# Mutating a minibinder against ribosomal protein uS17

The target is the bacterial small ribosomal subunit protein uS17: MAETANVVSHSKGNRILNGEVLSNKMNKTIVVKVERTLRHPLLGKVIRRHKKYHVHDENSVAQVGDWVEIAETRPLSKTKYMTLVRVVEKQ

Our starting design is a minibinder of 90 residues: DEEELERALLRMVYREKREMEEDIEEKAKSISEYTRNSLLNGLRYLYDRVINDPLNRKEYGDRFLEFIQKIDFFLEEVDDDDDDDDDDDQ

In silico complex, binder last:
């Protein structure tokens, strides 16, 4: 279990995702776009799905364009059930 | 191993249907009830065709996935302004 103390203390969620920060206009909340690829098993055609998550950023450390890790957690509001794990790459 | 690939398609469309239904419901306050029902009905129609029409399963699977992608773009354009609860996270 090679984790930072912040990951353990802030990220009790089961699922880790990566994405790009699209917005940080809201108080302690960033919008992160997570893209995943689907491949039609019979046609081989690739379709990309994307979803925007409202992610809790307690210390407001993420900026637009940053590549971040986010983790599933218990709901913090009606649309916010992810929390910021770390900023992987700053832009 | 064509049977395995068809089972993979069925599992994929089931999972993506459920996830998309959740996504639509998350945006339900931001779209009209008519629009919400139209998206859900279209999604469920294509899902049912994939499940129940093995002769055309490959083509309906393609249409299902493309419809999913179109809904993704539509829901992305629906504004995220209705997340007022953020102010409570002091």
């Amino acid at each position: 279990m090679a984790e930072t103390a912040n990951v353990v203390s802030h990220s009790k969620g089961n699922r880790i995702l990566n994405g790009e920060v699209l917005s940080n206009k809201m108080n302690k909340t960033i919008v992160v776009k997570v893209e995943r690829t689907l491949r039609h098993p019979l046609l081989g055609k690739v379709i990309r799905r994307h979803k925007k998550y409202h992610v809790h950023d307690e210390n407001s450390v993420a900026q637009v364009g940053d590549w971040v890790e986010i983790a599933e957690t218990r709901p913090l509001s009606k649309t916010k059930y992810m929390t910021l794990v770390r900023v992987v790459e700053k832009q | 191993d064509e049977e395995e690939l068809e089972r993979a398609l069925l599992r994929m469309v089931y999972r993506e249907k459920r996830e998309m239904e959740e996504d639509i419901e998350e945006k339900a306050k931001s779209i009209s009830e008519y629009t919400r029902n139209s998206l859900l009905n279209g999604l469920r129609y294509l899902y049912d065709r994939v499940i129940n029409d093995p002769l055309n399963r490959k083509e309906y699977g393609d249409r299902f996935l493309e419809f999913i992608q179109k809904i993704d773009f539509f829901l992305e354009e629906v504004d995220d302004d209705d997340d007022d609860d953020d102010d409570d996270d002091q």

The site has a strongly basic stretch of strands, carrying target R36, K45, R49, K51 and K52, and a more hydrophobic loop of P41, L42 and L43, just after H40. The binder meets it mainly with helices 1 and 3. All the structures and outcomes here come from computation, and none has been measured. We compare each mutant with its parent, the best design up to that point.

1. Let's talk about L9F with Q69V. Together they are predicted to hurt binding badly. In the parent, L9 on helix 1 rests against target H40 and P41, while Q69 on helix 3 touches target I47 and hydrogen-bonds to the backbone of R48. The mutant cannot be placed reliably on the target. The larger ring may crowd the loop, and valine's side chain cannot make that hydrogen bond, but we cannot separate these effects. We keep the starting design.

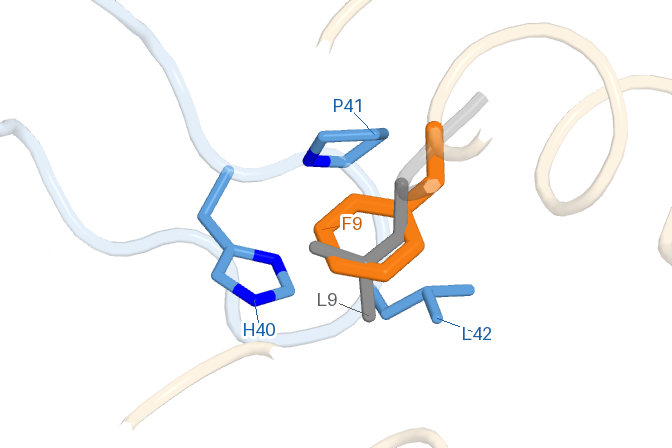
Binder L9F beside target H40, P41 and L42, with the old side chain gray, the new one orange and target residues blue. Throughout, dashed lines are the polar contacts of just the one model drawn; the description keeps to bonds found in a majority of the models.

2. The mutant with Y47F and G61S behaves as an improved binder in the prediction. Binder position 47, on helix 2, has no consistent contact with the target before or after. On helix 3, G61 only grazes target H40, whereas serine hydrogen-bonds to it. Binder K58 loses its backbone hydrogen bond to that histidine and L65 loses contact with it, while L9 gains contact with target L42. The new hydroxyl is a plausible cause, though it is not tested alone. Both mutations carry forward.

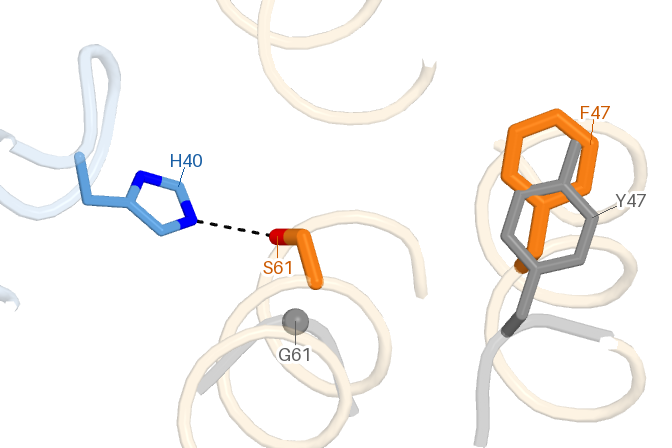
Binder G61S and Y47F, shown with target H40.

3. With E6A and D62N, the modelled interaction suffers. Binder position 6 on helix 1 just brushes target L42 either way. Position 62 on helix 3 stays against target L43, but its salt bridge to K45 becomes a neutral side chain's hydrogen bond. Perhaps asparagine gives up the charge attraction with too little in return, although E6A could also contribute. The parent stays.

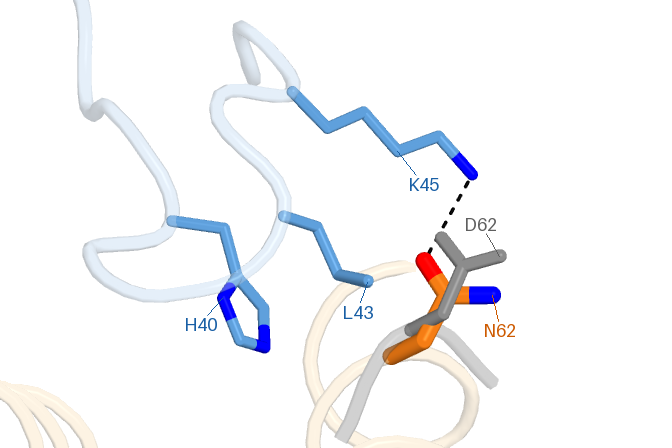
Binder D62N near target H40, L43 and K45.

4. Next comes E76L, a predicted improvement on the parent. This helix 3 glutamate forms a salt bridge with target K33, hydrogen-bonds to H50 and lies against H50 and K52. Leucine gives up those polar links but lies along target H50, K51 and K52, with a backbone hydrogen bond to K52. Binder D72 loses its packing against target H50. Lysines have long hydrocarbon stems, so a reasonable inference is that covering them is worth more here than pairing charges. E76L joins the parent.

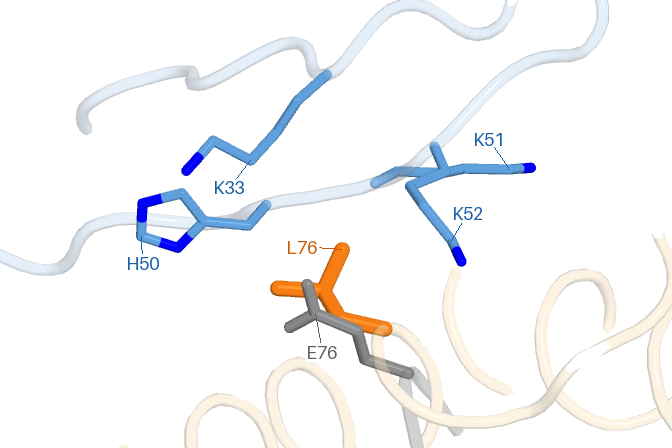
Binder E76L among target K33, H50, K51 and K52.

5. Let's turn to R15I with E19W, both on helix 1. They are expected to hurt binding severely. Binder R15 sits close to the like charge of target R36, while binder E19 forms salt bridges with R36 and the target's own R15. No dependable complex emerges for the mutant. Any relief from repulsion may be outweighed by losing the acid or by having to fit a tryptophan. Neither mutation is kept.

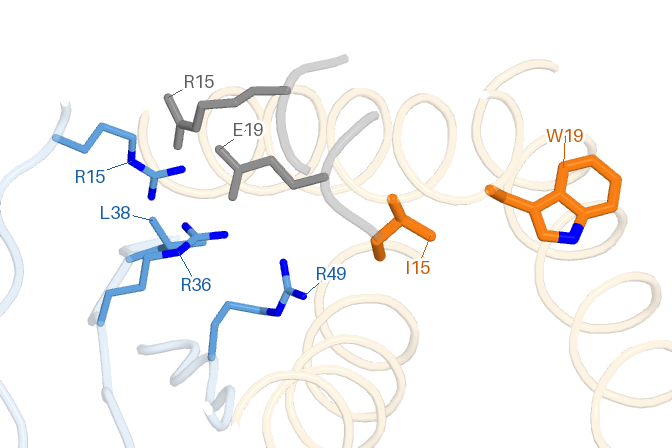
Binder R15I and E19W laid onto the parent's pose, with target R15, R36, L38 and R49.

6. Mutant L5Y is predicted to bind about as well as the parent. Near the start of helix 1, leucine touches target P41 and L42, and tyrosine retains only the contact with L42. This end of the interface seems to accommodate a larger ring without rewarding it, so L5 stays.

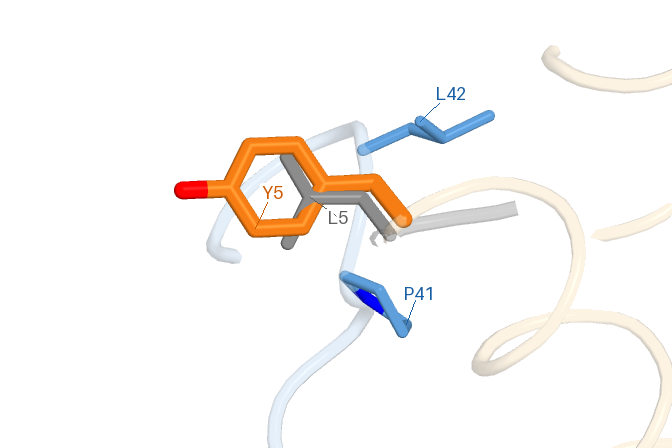
Binder L5Y beside target P41 and L42.

7. With E16R, the computed interaction suffers greatly. In the parent, E16 on helix 1 bridges target R36 and R49 through its negative charge and leans on L38. The mutant has no well-defined binding position. The likely reason is electrostatic: a positive side chain now points toward arginines that previously had an acidic partner. We keep E16.

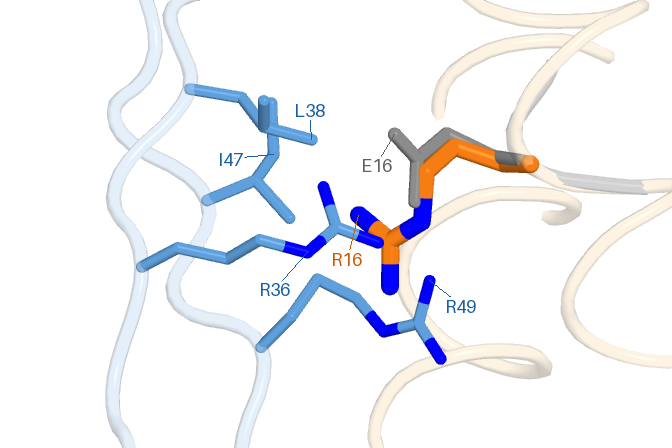
Binder E16R overlaid on the parent's pose, with target R36, L38, I47 and R49.

8. Now R15P, a large predicted step back from the parent. It removes the binder's positive charge near target R36, yet the prediction no longer settles on a complex. That contact alone does not explain the result. Proline lacks the backbone amide hydrogen that a helix needs, so it may distort helix 1 right beside binder E16. The parent is unchanged.

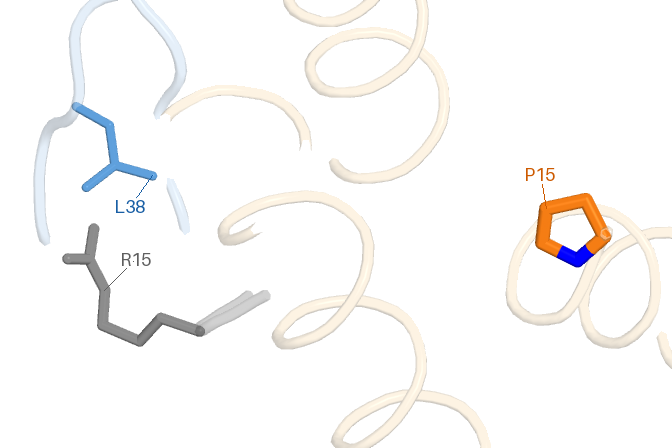
Binder R15P placed on the parent's pose, near target L38.

9. Let's consider D23E with K58F. The pair is predicted to weaken binding sharply. D23 on helix 1 forms salt bridges with target R49 and K51, and K58 on helix 3 lies against target L42 and L43. The mutant's placement is too uncertain to show new contacts. A longer acid might misalign the charges, or a rigid ring might fit the loop less well than flexible lysine. We carry neither forward.

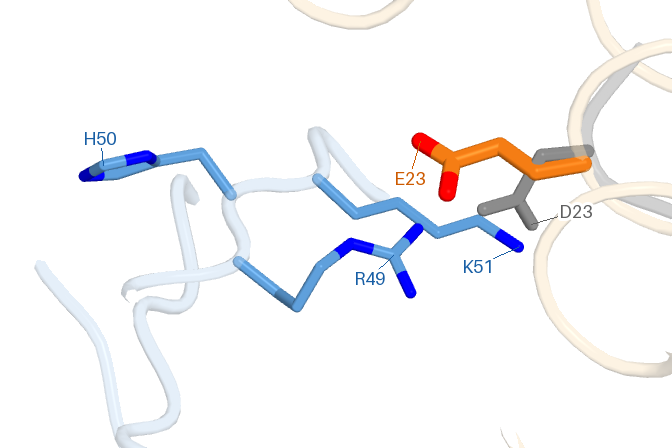
Binder D23E superimposed on the parent's pose, with target R49, H50 and K51.

10. Mutant L65I is modelled as roughly equivalent to the parent. Both side chains reach from helix 3 to target I47. Around them, binder M12 gains contact with target L38 and I47, while binder L5 loses target L42, Q69 loses target I47, and E66 loses its salt bridge to target K45. These changes appear to balance out, and L65 stays.

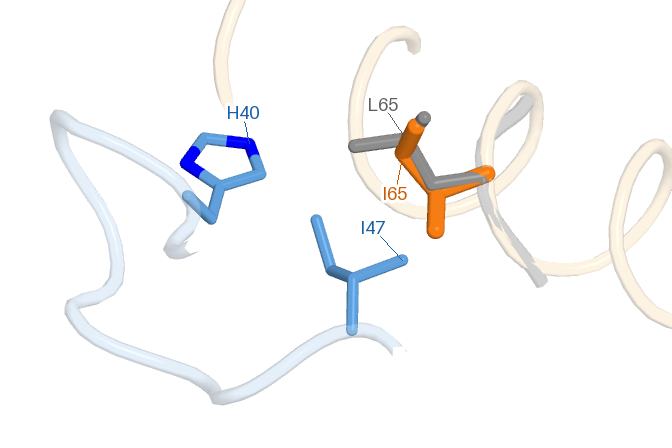
Binder L65I beside target H40 and I47.

11. With E19K and I68F, the predicted interaction suffers heavily. In the parent, E19 pairs with target R15 and R36, and I68 on helix 3 rests on target R49. No trustworthy bound arrangement is found for the mutant. Lysine would turn attraction into repulsion, which fits the result for the mutant containing E19W, but phenylalanine could also crowd R49. Both mutations are dropped.

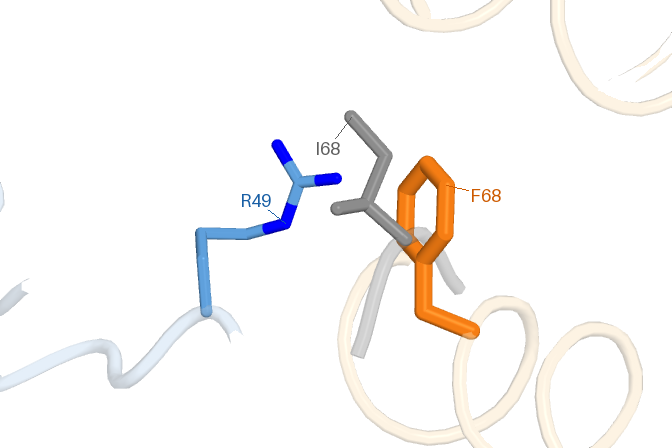
Binder I68F laid onto the parent's pose, next to target R49.

12. Next is E16D with K58D, a major regression in computed binding. The parent's E16 pairs with target R36 and R49, and its K58 covers target L42 and L43; the mutant cannot be positioned with confidence. Aspartate keeps the charge at 16 but may be too short to reach the arginines. At 58, it replaces a long hydrocarbon stem with a short acid beside leucines. Either could be responsible, and the parent stays.

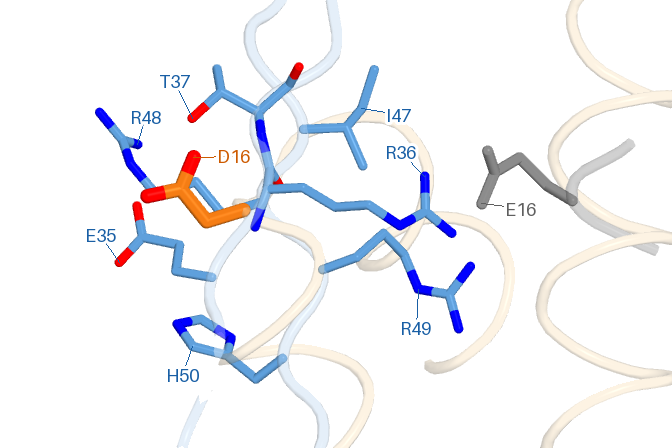
Binder E16D overlaid on the parent's pose, with target residues including R36, I47 and R49.

13. Let's look at E16K. It is predicted to hurt binding severely. Lysine cannot replace glutamate's salt bridges to target R36 and R49, and no reliable complex results. Together with E16R, this isolates position 16 as sensitive and suggests that its negative charge matters. We retain glutamate.

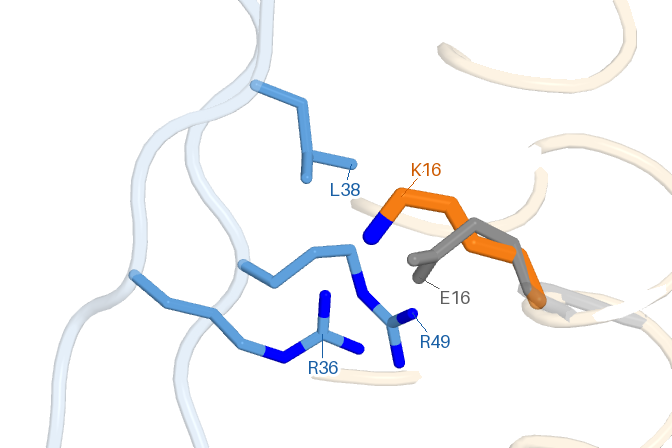
Binder E16K placed on the parent's pose, with target R36, L38 and R49.

14. The mutant with M20Q and D72L is modelled as a badly compromised binder. M20 on helix 1 only skims target R49. D72 on helix 3 lies against that arginine, forms a salt bridge with it and hydrogen-bonds to the backbone of target H50. The mutant's binding position is unresolved. Leucine's side chain can supply neither polar link, which makes it a suspect, but M20Q may matter too. Neither is kept.

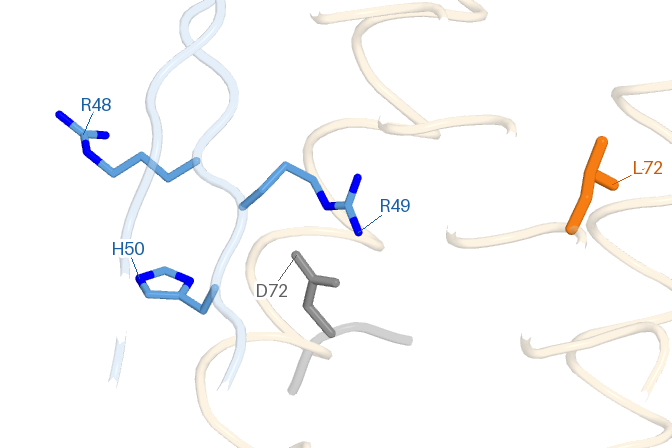
Binder D72L superimposed on the parent's pose, with target R48, R49 and H50.

15. With D62L and I68L, both on helix 3, the predicted interaction benefits. Position 62 keeps its contact with target L43 and trades its salt bridge to K45 for packing against that lysine. Position 68 touches target R49 as before. Elsewhere, binder L65 and D72 regain packing against target H40 and H50, respectively. However, binder L9 loses target L42, D23 loses its salt bridge to target R49, and K27 comes near the like charge of target K52. Leucine at 62 may repay the lost charge with hydrophobic contact in a way that asparagine cannot, though I68L may share the credit. Both mutations carry forward.

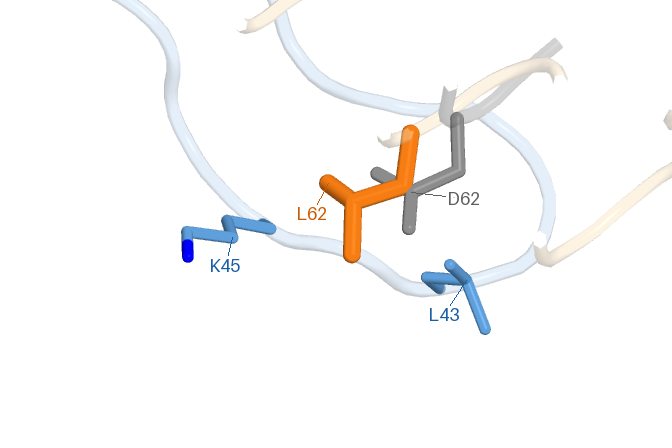
Binder D62L beside target L43 and K45.

16. Now M20E, a steep predicted decline from the parent. Methionine makes only glancing contact with target R49, yet with glutamate the complex is no longer predicted with confidence. So light a contact does not explain this. The new charge might repel nearby binder acids, or methionine might help hold the binder's helices together. M20 stays.

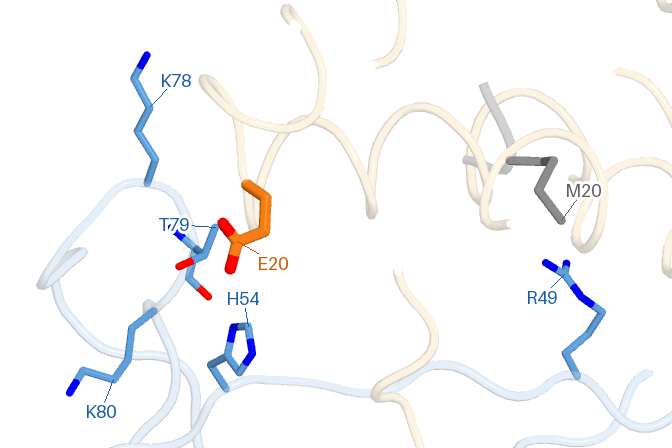
Binder M20E laid onto the parent's pose, with target R49, H54, K78, T79 and K80.

17. Let's talk about L75K with V78L. They are expected to hurt binding greatly. L75 on helix 3 lightly touches target K52, whereas lysine brings a positive charge close to target R49. In the following loop, V78 has a backbone hydrogen bond to target K52, while leucine holds no consistent contact. Binder D79 takes up a backbone hydrogen bond and packing with K52, and binder K27 is no longer near that lysine. But binder Q69 loses its hydrogen bond to target R48, and L76 loses target K51. Repulsion and a shifted fit along the strand may both contribute. We keep the parent.

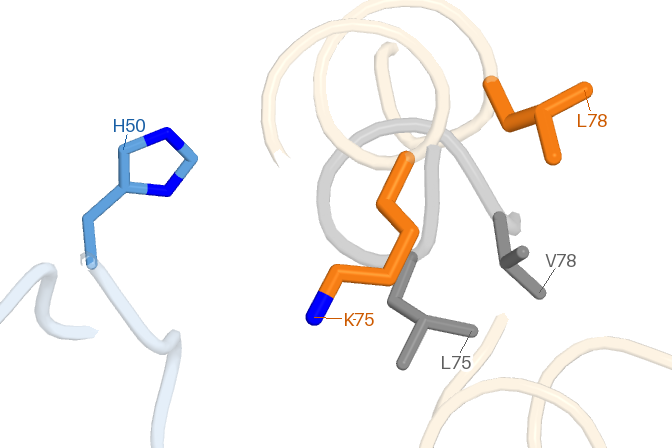
Binder L75K and V78L, shown with target H50.

The best design overall is mutant 15, which carries Y47F, G61S, D62L, I68L and E76L. Its predicted binding is far better than that of the starting design, and its interface is modelled with confidence.

Here is its sequence: DEEELERALLRMVYREKREMEEDIEEKAKSISEYTRNSLLNGLRYLFDRVINDPLNRKEYSLRFLEFLQKIDFFLLEVDDDDDDDDDDDQ

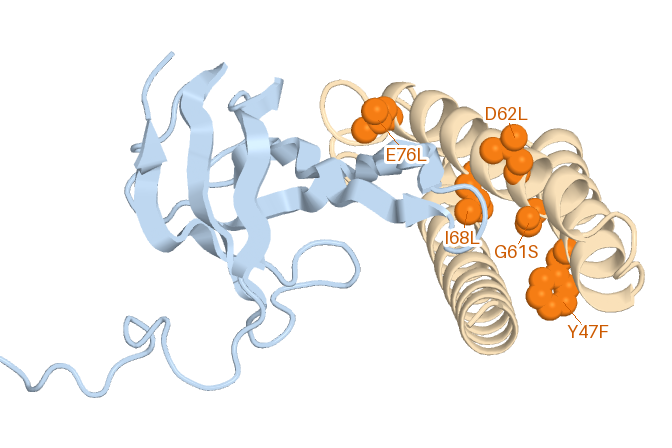
The whole final complex, with the target pale blue, the binder pale orange and side chains that differ from the start as orange spheres.

So what does this target want? The predictions favor acids placed precisely against its basic strands. The clearest case is binder E16, facing target R36 and R49. Binder E19, D23 and D72 pair with target R36, K51 and R49, respectively, although their importance is inferred only from double mutants.

The predictions also favor hydrophobic contact, even beside lysines. Leucine at binder position 76, along target H50 to K52, is the one gain shown in isolation, while leucines at 62 and 68 are favored as a pair. Binder L5, L9 and M12 cover the region around target P41, and L65 covers H40 and I47, with some latitude at positions 5 and 65. A small hydrogen-bonding serine at binder position 61, introduced along with Y47F, appears to suit target H40.

The predictions argue against a positive charge at binder position 16 and a proline at 15. Less directly, they disfavor lysine at 19 or 75 and aromatic rings at 9, 19, 58 or 68. They also disfavor glutamate at 20, so even against this basic surface, the value of an acid depends on where it sits.